The target was a DUF1905 domain-containing protein from the Terrabacteria group. Its binding site was formed mainly by strands and loops and was rich in aromatic side chains.

Target sequence: MTLTFSGRLWYWAGPAPWYFISVPPEQCHDLHAASRLVSYGWGMMPVRARIGDTTWKTSLFPQEDRYIVPIKASIRKAERLQQDDEVTVQLAMRS

Starting minibinder, 65 residues: QSYLYYYLKTGKSRFEFMMEVISRYQALQAKRSGIGEENIEEFEIDPADIDDETMEEMAEEVMED

Predicted complex (target, then binder):
């Protein structure tokens, strides 16, 4: 399963800093269905993500009834991302 | 998860609980990698490689605070 969406890059200050992009609610239905097959432990979902020309492995974090994509510093540097940028993300579920 | 106990104690959300646990996990991994405290902000964990057993240990520490 592959999803494509755009979302705003947002900052989480603490207790340690993270950057995320939220999956739109209408696409979370597909992720909830997939989570029954692939999620583990804390409800995280293993994915392969792409922004621009950069692809990396990560896991989606659950937040309420949504999922969010952690965007690590190496990816932000490679694609020149800043807080509040609107970013297009492709996700592929992995098992 | 002992999120209910954490909620009764702190009033914080399930996401906030998870992020506090991840913060402790991240600090532990930095220490294991020999990173000094002045360089800890350069250290990143890879969410794809999070170890569930270690996360549970960190969750227990969060609840003991």
């Amino acid at each position: 399963m592959t999803l494509t969406f755009s979302g705003r890059l947002w900052y989480w200050a603490g207790p340690a800093p993270w950057y995320f992009i939220s999956v739109p609610p209408e696409q979370c239905h597909d992720l909830h269905a997939a989570s029954r097959l692939v999620s583990y432990g804390w409800g995280m979902m293993p994915v392969r993500a792409r922004i621009g020309d950069t692809t990396w492995k990560t896991s989606l974090f659950p937040q309420e009834d949504r999922y969010i994509v952690p965007i690590k510093a190496s990816i932000r540097k490679a694609e020149r991302l800043q807080q509040d940028d609107e970013v297009t993300v492709q996700l592929a579920m992995r098992s | 998860q002992s999120y209910l106990y954490y909620y009764l104690k702190t009033g914080k959300s399930r996401f906030e609980f998870m992020m506090e646990v991840i913060s402790r996990y991240q600090a532990l991994q930095a220490k294991r990698s020999g990173i000094g405290e002045e360089n800890i902000e350069e250290f990143e964990i890879d969410p794809a490689d999070i170890d569930d057993e270690t996360m549970e240990e960190m969750a227990e520490e969060v609840m003991e605070d």

The binder's second helix lay across target Trp12, Trp18, Phe20, Trp42, Met44 and Phe61. The following loop passed target Ser59, Lys72 and Ala73, and the third helix returned to target Trp42. All structures and binding effects here were predicted from modelled interfaces, not measured. Each candidate was made by substitution in the baseline, the best binder up to that point.

Relative to the starting baseline, p.Ile22Ala was predicted to disfavor complex formation. In the binder's second helix, Ile22 had rested against target Trp18, Met44 and Phe61, whereas alanine reached only Trp18. A lone methyl group probably left too much of this hydrophobic patch uncovered, and isoleucine stayed.

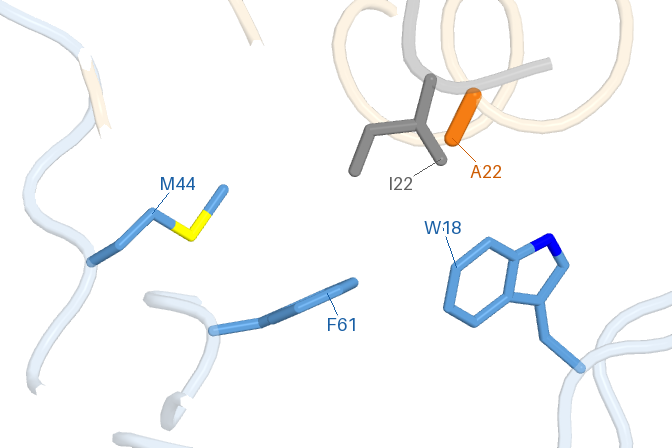
Binder p.Ile22Ala is shown with the old side chain in gray, the new one in orange, and target Trp18, Met44 and Phe61 in blue. These views use one predicted model apiece and draw its polar contacts as dashes; the text follows the consensus of the predictions, so the two can differ.

Binding was modelled for p.Thr54Val, which neither helped nor hurt appreciably. The substitution exchanged a hydroxyl for a methyl in the third helix, where neither residue held a steady contact with the target. A salt bridge appeared between binder Asp46 and target Lys72, but the candidate was not adopted.

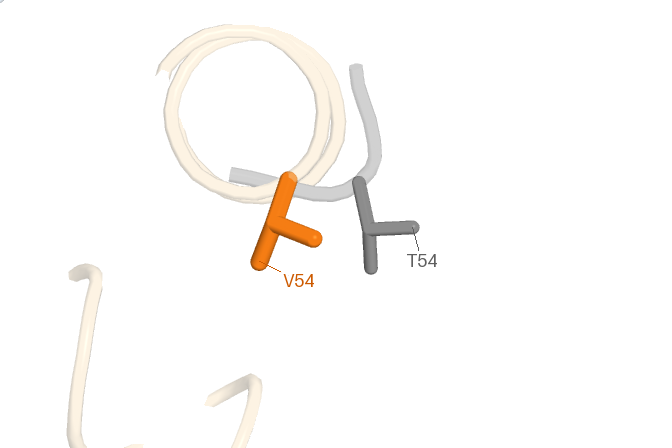
Binder p.Thr54Val is shown with no target residue near enough to draw.

With p.Ile22Arg, predicted affinity diminished versus the baseline. Arginine kept the contact with target Phe61 but gave up Trp18 and Met44, and binder Met19 also parted from target Trp18. Since both a small residue and a long, charged one had fallen short, the position seemed to need nonpolar bulk. The baseline was unchanged.

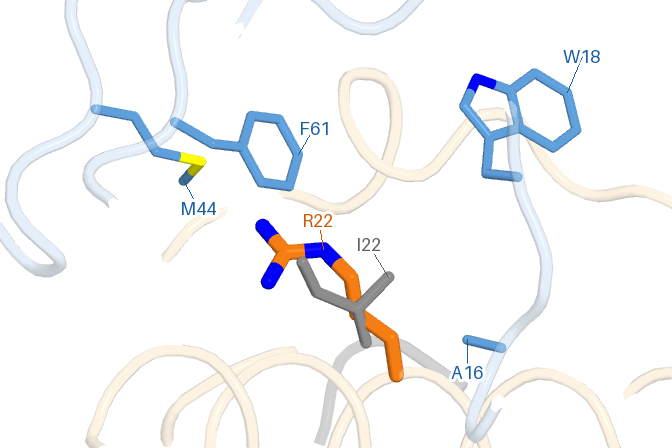
Binder p.Ile22Arg appears with target Ala16, Trp18, Met44 and Phe61.

Together, p.Ile45Pro and p.Met55Phe seemed to disfavor complex formation in the model. In the binder's loop, proline only grazed target Trp18, against which isoleucine had packed, and neighboring binder Glu44 lost its hydrogen bond to the backbone of target Ala73. In the third helix, phenylalanine reached target Met44 as well as Trp42. Proline may have constrained the loop unfavorably, but the two effects could not be separated, and neither substitution was kept.

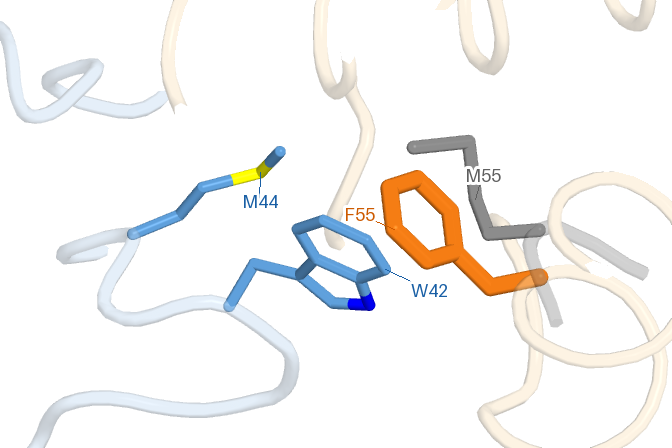
Binder p.Met55Phe is drawn beside target Trp42 and Met44.

Binding was next computed for p.Gln1Met, which made little difference. Glutamine at the binder's amino terminus had no steady partner, while methionine lay against target Trp42. Chain ends are often mobile, which may explain why this new hydrophobic contact counted for so little. Glutamine remained.

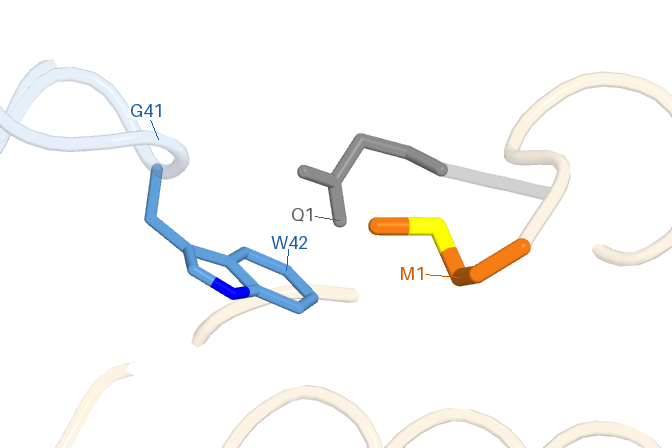
Binder p.Gln1Met is shown with target Gly41 and Trp42.

With p.Glu44Asp, predicted affinity was retained at about the baseline level. The shorter acidic side chain preserved the loop's packing against target Lys72 and Ala73, along with the hydrogen bond to the Ala73 backbone. It also added hydrogen bonds to target Ser74. Such bonds must compete with water, so their net value may have been small, and the substitution was not carried forward.

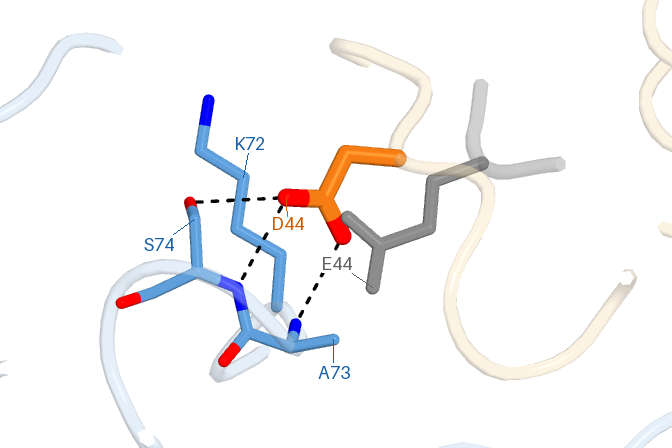
Binder p.Glu44Asp appears with target Lys72, Ala73 and Ser74.

Relative to the baseline, p.Met19Arg was predicted to disfavor complex formation strongly. Methionine had extended from the second helix into an aromatic cluster of target Trp12, Trp18, Phe20 and Phe61. The arginine candidate could not be placed reliably on the target, so its contacts were uncertain. The likely difficulty was the cost of burying a charge where a flexible, nonpolar side chain had fitted. Methionine stayed.

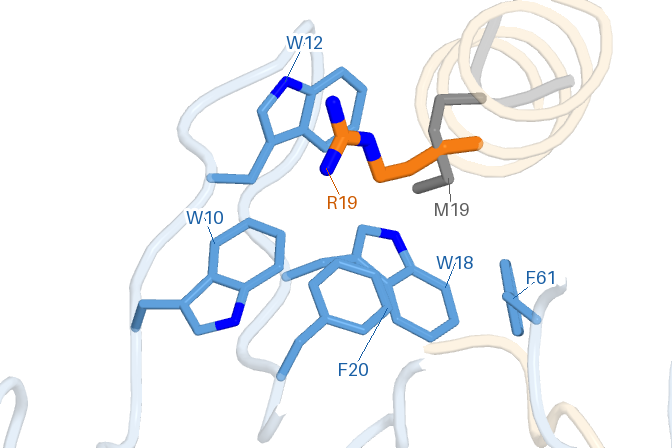
Binder p.Met19Arg is drawn with target Trp10, Trp12, Trp18, Phe20 and Phe61.

Binding was evaluated for p.Phe15Asp, which was predicted to hurt it. The phenyl ring, also on the second helix, had touched target Trp12, Phe20, Gln63 and Ile68. Aspartate instead lay against target Pro62 and Gln63 and hydrogen-bonded to the backbone of Glu64, while binder Met19 lost touch with target Trp18. The new polar contacts apparently could not replace the hydrophobic packing, and the candidate was dropped.

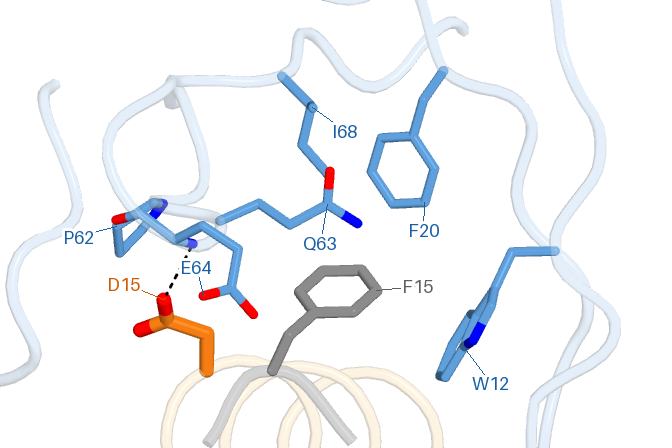
Binder p.Phe15Asp is shown with target Trp12, Phe20, Pro62, Gln63, Glu64 and Ile68.

With p.Met18Leu, predicted affinity improved over the baseline. At this second-helix position, both residues contacted target Trp42, Met44, Phe61 and Pro62. Leucine has fewer rotatable bonds and may have filled the same space at a lower cost in flexibility. Other contacts shifted too: binder Leu4 gained target Gly41 and Trp42, and binder Ser23 took over from Glu16 in touching target Trp12. This candidate became the baseline.

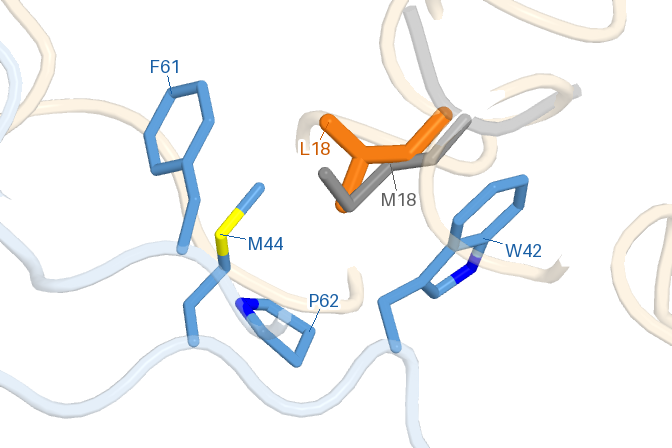
Binder p.Met18Leu appears among target Trp42, Met44, Phe61 and Pro62.

Against that new baseline, p.Met55Leu seemed to disfavor complex formation in the model. Binder Met55 in the third helix had by now come to span target Trp42 and Met44, but leucine touched only Trp42. Binder Leu18 also lost target Phe61. The longer reach of methionine seemed useful here, and it was kept.

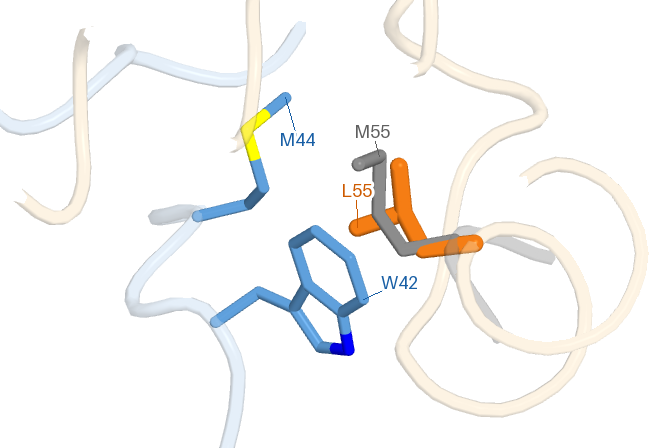
Binder p.Met55Leu is drawn beside target Trp42 and Met44.

Binding was modelled for p.Arg14Lys with p.Lys31Arg, and the pair helped it. Both substitutions preserved a positive charge in the second helix. Binder Arg14 had leaned on target Pro62, whereas lysine packed against target Trp42 and hydrogen-bonded to the backbone of Gly41 and Trp42. Backbone carbonyls are good partners for lysine's amino group. Neither residue at binder position 31 made steady target contact, so Lys14 was the more plausible contributor, although it was never tested alone. Both entered the baseline.

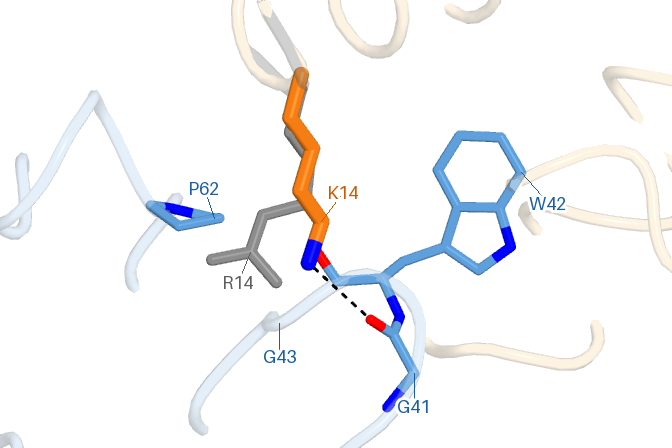
Binder p.Arg14Lys is shown with target Gly41, Trp42, Gly43 and Pro62.

With p.Arg24Ser, computed affinity rose above the baseline. A long, positively charged side chain in the second helix gave way to a small, neutral one. Neither had a steady partner on the target, so the contacts did not explain the gain. Serine was carried forward.

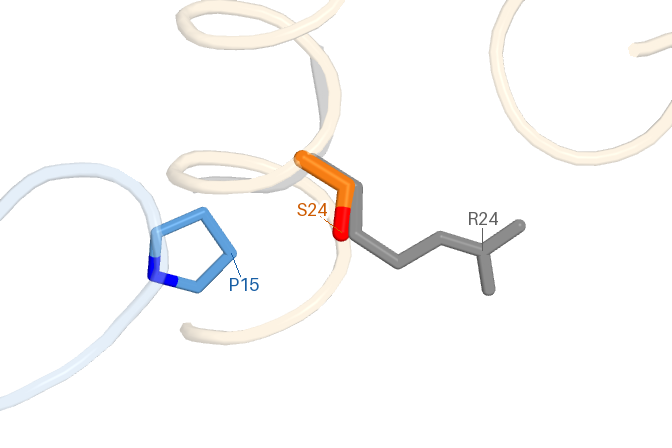
Binder p.Arg24Ser appears with target Pro15.

The reversion p.Leu18Met was predicted to leave complex formation essentially unaffected. Methionine again met target Trp42, Met44, Phe61 and Pro62, although binder Glu56 no longer packed against target Trp42. Leucine stayed, but its earlier advantage apparently depended on the surrounding sequence.

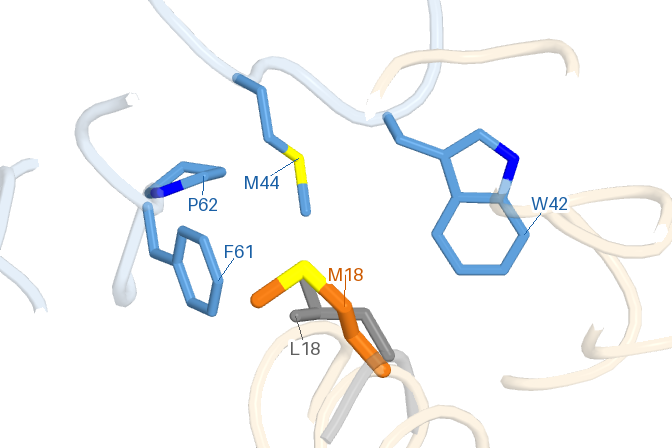
Binder p.Leu18Met is drawn among target Trp42, Met44, Phe61 and Pro62.

Binding was computed for p.Glu44Gln, which hurt it. Glutamate in the binder's loop had rested against target Lys72 and hydrogen-bonded to the backbone of Ala73, while glutamine merely brushed those residues and Trp18. A new salt bridge from binder Glu41 to target Arg76 did not make up the difference. Because aspartate had been tolerated earlier, negative charge seemed to matter more than length, and glutamate remained.

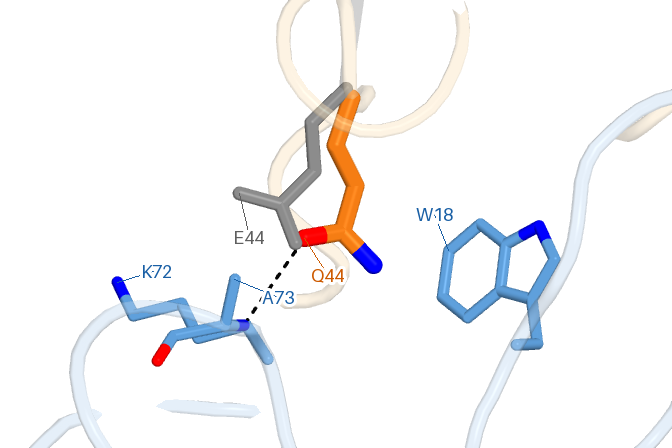
Binder p.Glu44Gln is shown with target Trp18, Lys72 and Ala73.

With p.Leu4Phe and p.Ile45Pro, predicted affinity diminished versus the baseline. Leu4 in the binder's first helix had contacted target Gly41 and Trp42. Phenylalanine held neither, and binder Lys14 lost its hydrogen bonds to their backbone. In the loop, proline this time packed against target Trp18, which isoleucine had only grazed in this baseline. The larger ring at position 4 may have disturbed the fit, but proline could also have contributed. Both were discarded.

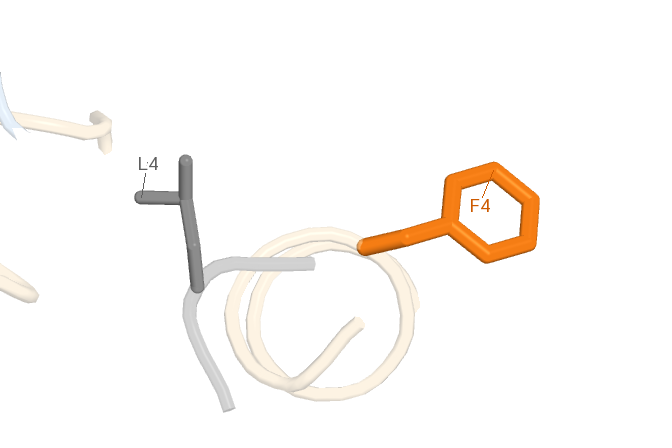
Binder p.Leu4Phe is shown with the old binder laid onto the new pose and no target residue near enough to draw.

Relative to the baseline, p.Leu4Tyr with p.Met55Phe was expected to disfavor complex formation. Both new rings touched target Trp42, but tyrosine lost target Gly41 and phenylalanine lost target Met44. Binder Lys14 again gave up its hydrogen bonds to the target backbone, and binder Leu18 separated from target Phe61. Crowding around the tryptophan was a possible cause, though neither substitution was tested alone. The baseline stood.

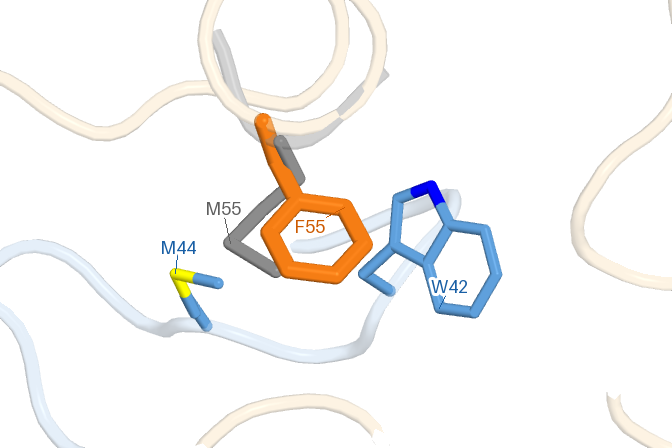
Binder p.Met55Phe appears beside target Trp42 and Met44.

Binding was modelled for p.Thr10Ser with p.Glu44Gln, and the pair hurt it greatly. Binder position 10, in the first helix, had no steady target contact before or after. Glutamine traded the contacts with target Lys72 and Ala73 for a hydrogen bond to the backbone of target Pro17. Binder Ala48 also left target Thr58, suggesting a rearranged loop. The loss exceeded that from glutamine alone, so serine may have added an indirect effect. Neither was kept.

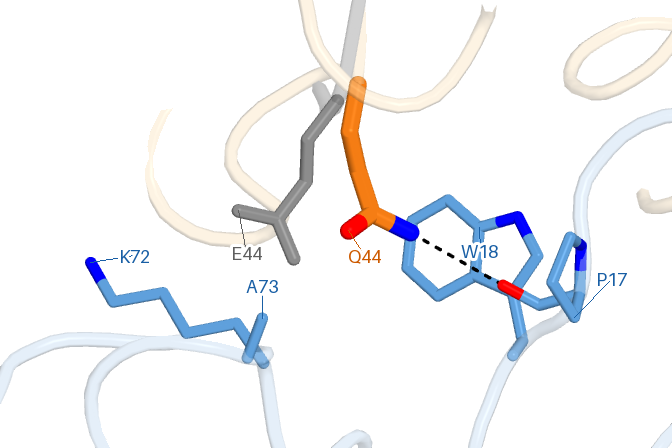
Binder p.Glu44Gln is drawn with target Pro17, Trp18, Lys72 and Ala73.

The best design overall carried p.Arg14Lys, p.Met18Leu, p.Arg24Ser and p.Lys31Arg. It was predicted to bind far better than the starting design, and its interface was modelled with confidence.

Final sequence: QSYLYYYLKTGKSKFEFLMEVISSYQALQARRSGIGEENIEEFEIDPADIDDETMEEMAEEVMED

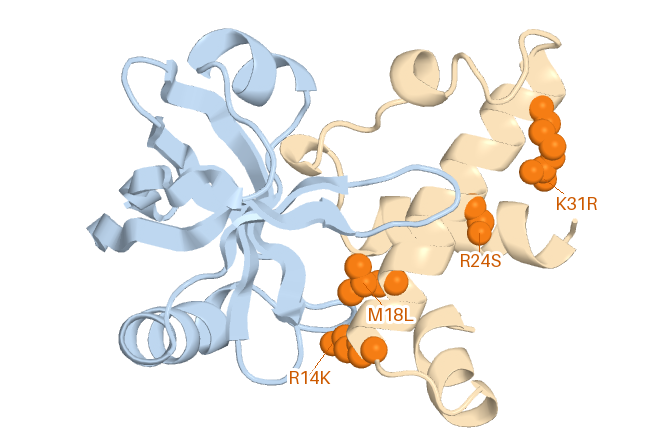
The whole final complex is shown with the target in pale blue, the binder in pale orange, and side chains that differ from the start as orange spheres.

For this target, the predictions favored a hydrophobic helix face laid over the aromatic site. Binder Phe15 supplied a ring against target Trp12 and Phe20, binder Met19 a flexible nonpolar chain within the aromatic cluster, and binder Ile22 branched bulk against target Trp18 and Phe61. Leucine suited binder position 18, where methionine did about as well in the final sequence.

Around target Trp42, the favored arrangement had binder Leu4 and Met55 for packing and Lys14 for hydrogen bonds to the backbone. Near target Lys72 and Ala73, the predictions preferred an acidic residue at binder position 44. They also preferred serine to arginine at position 24, for no reason visible in the contacts. They argued against the charges tried at positions 15, 19 and 22, alanine at 22, glutamine at 44 and leucine at 55. Aromatic rings at 4 or 55 and proline at 45 also looked worth avoiding, although that evidence came only from paired substitutions.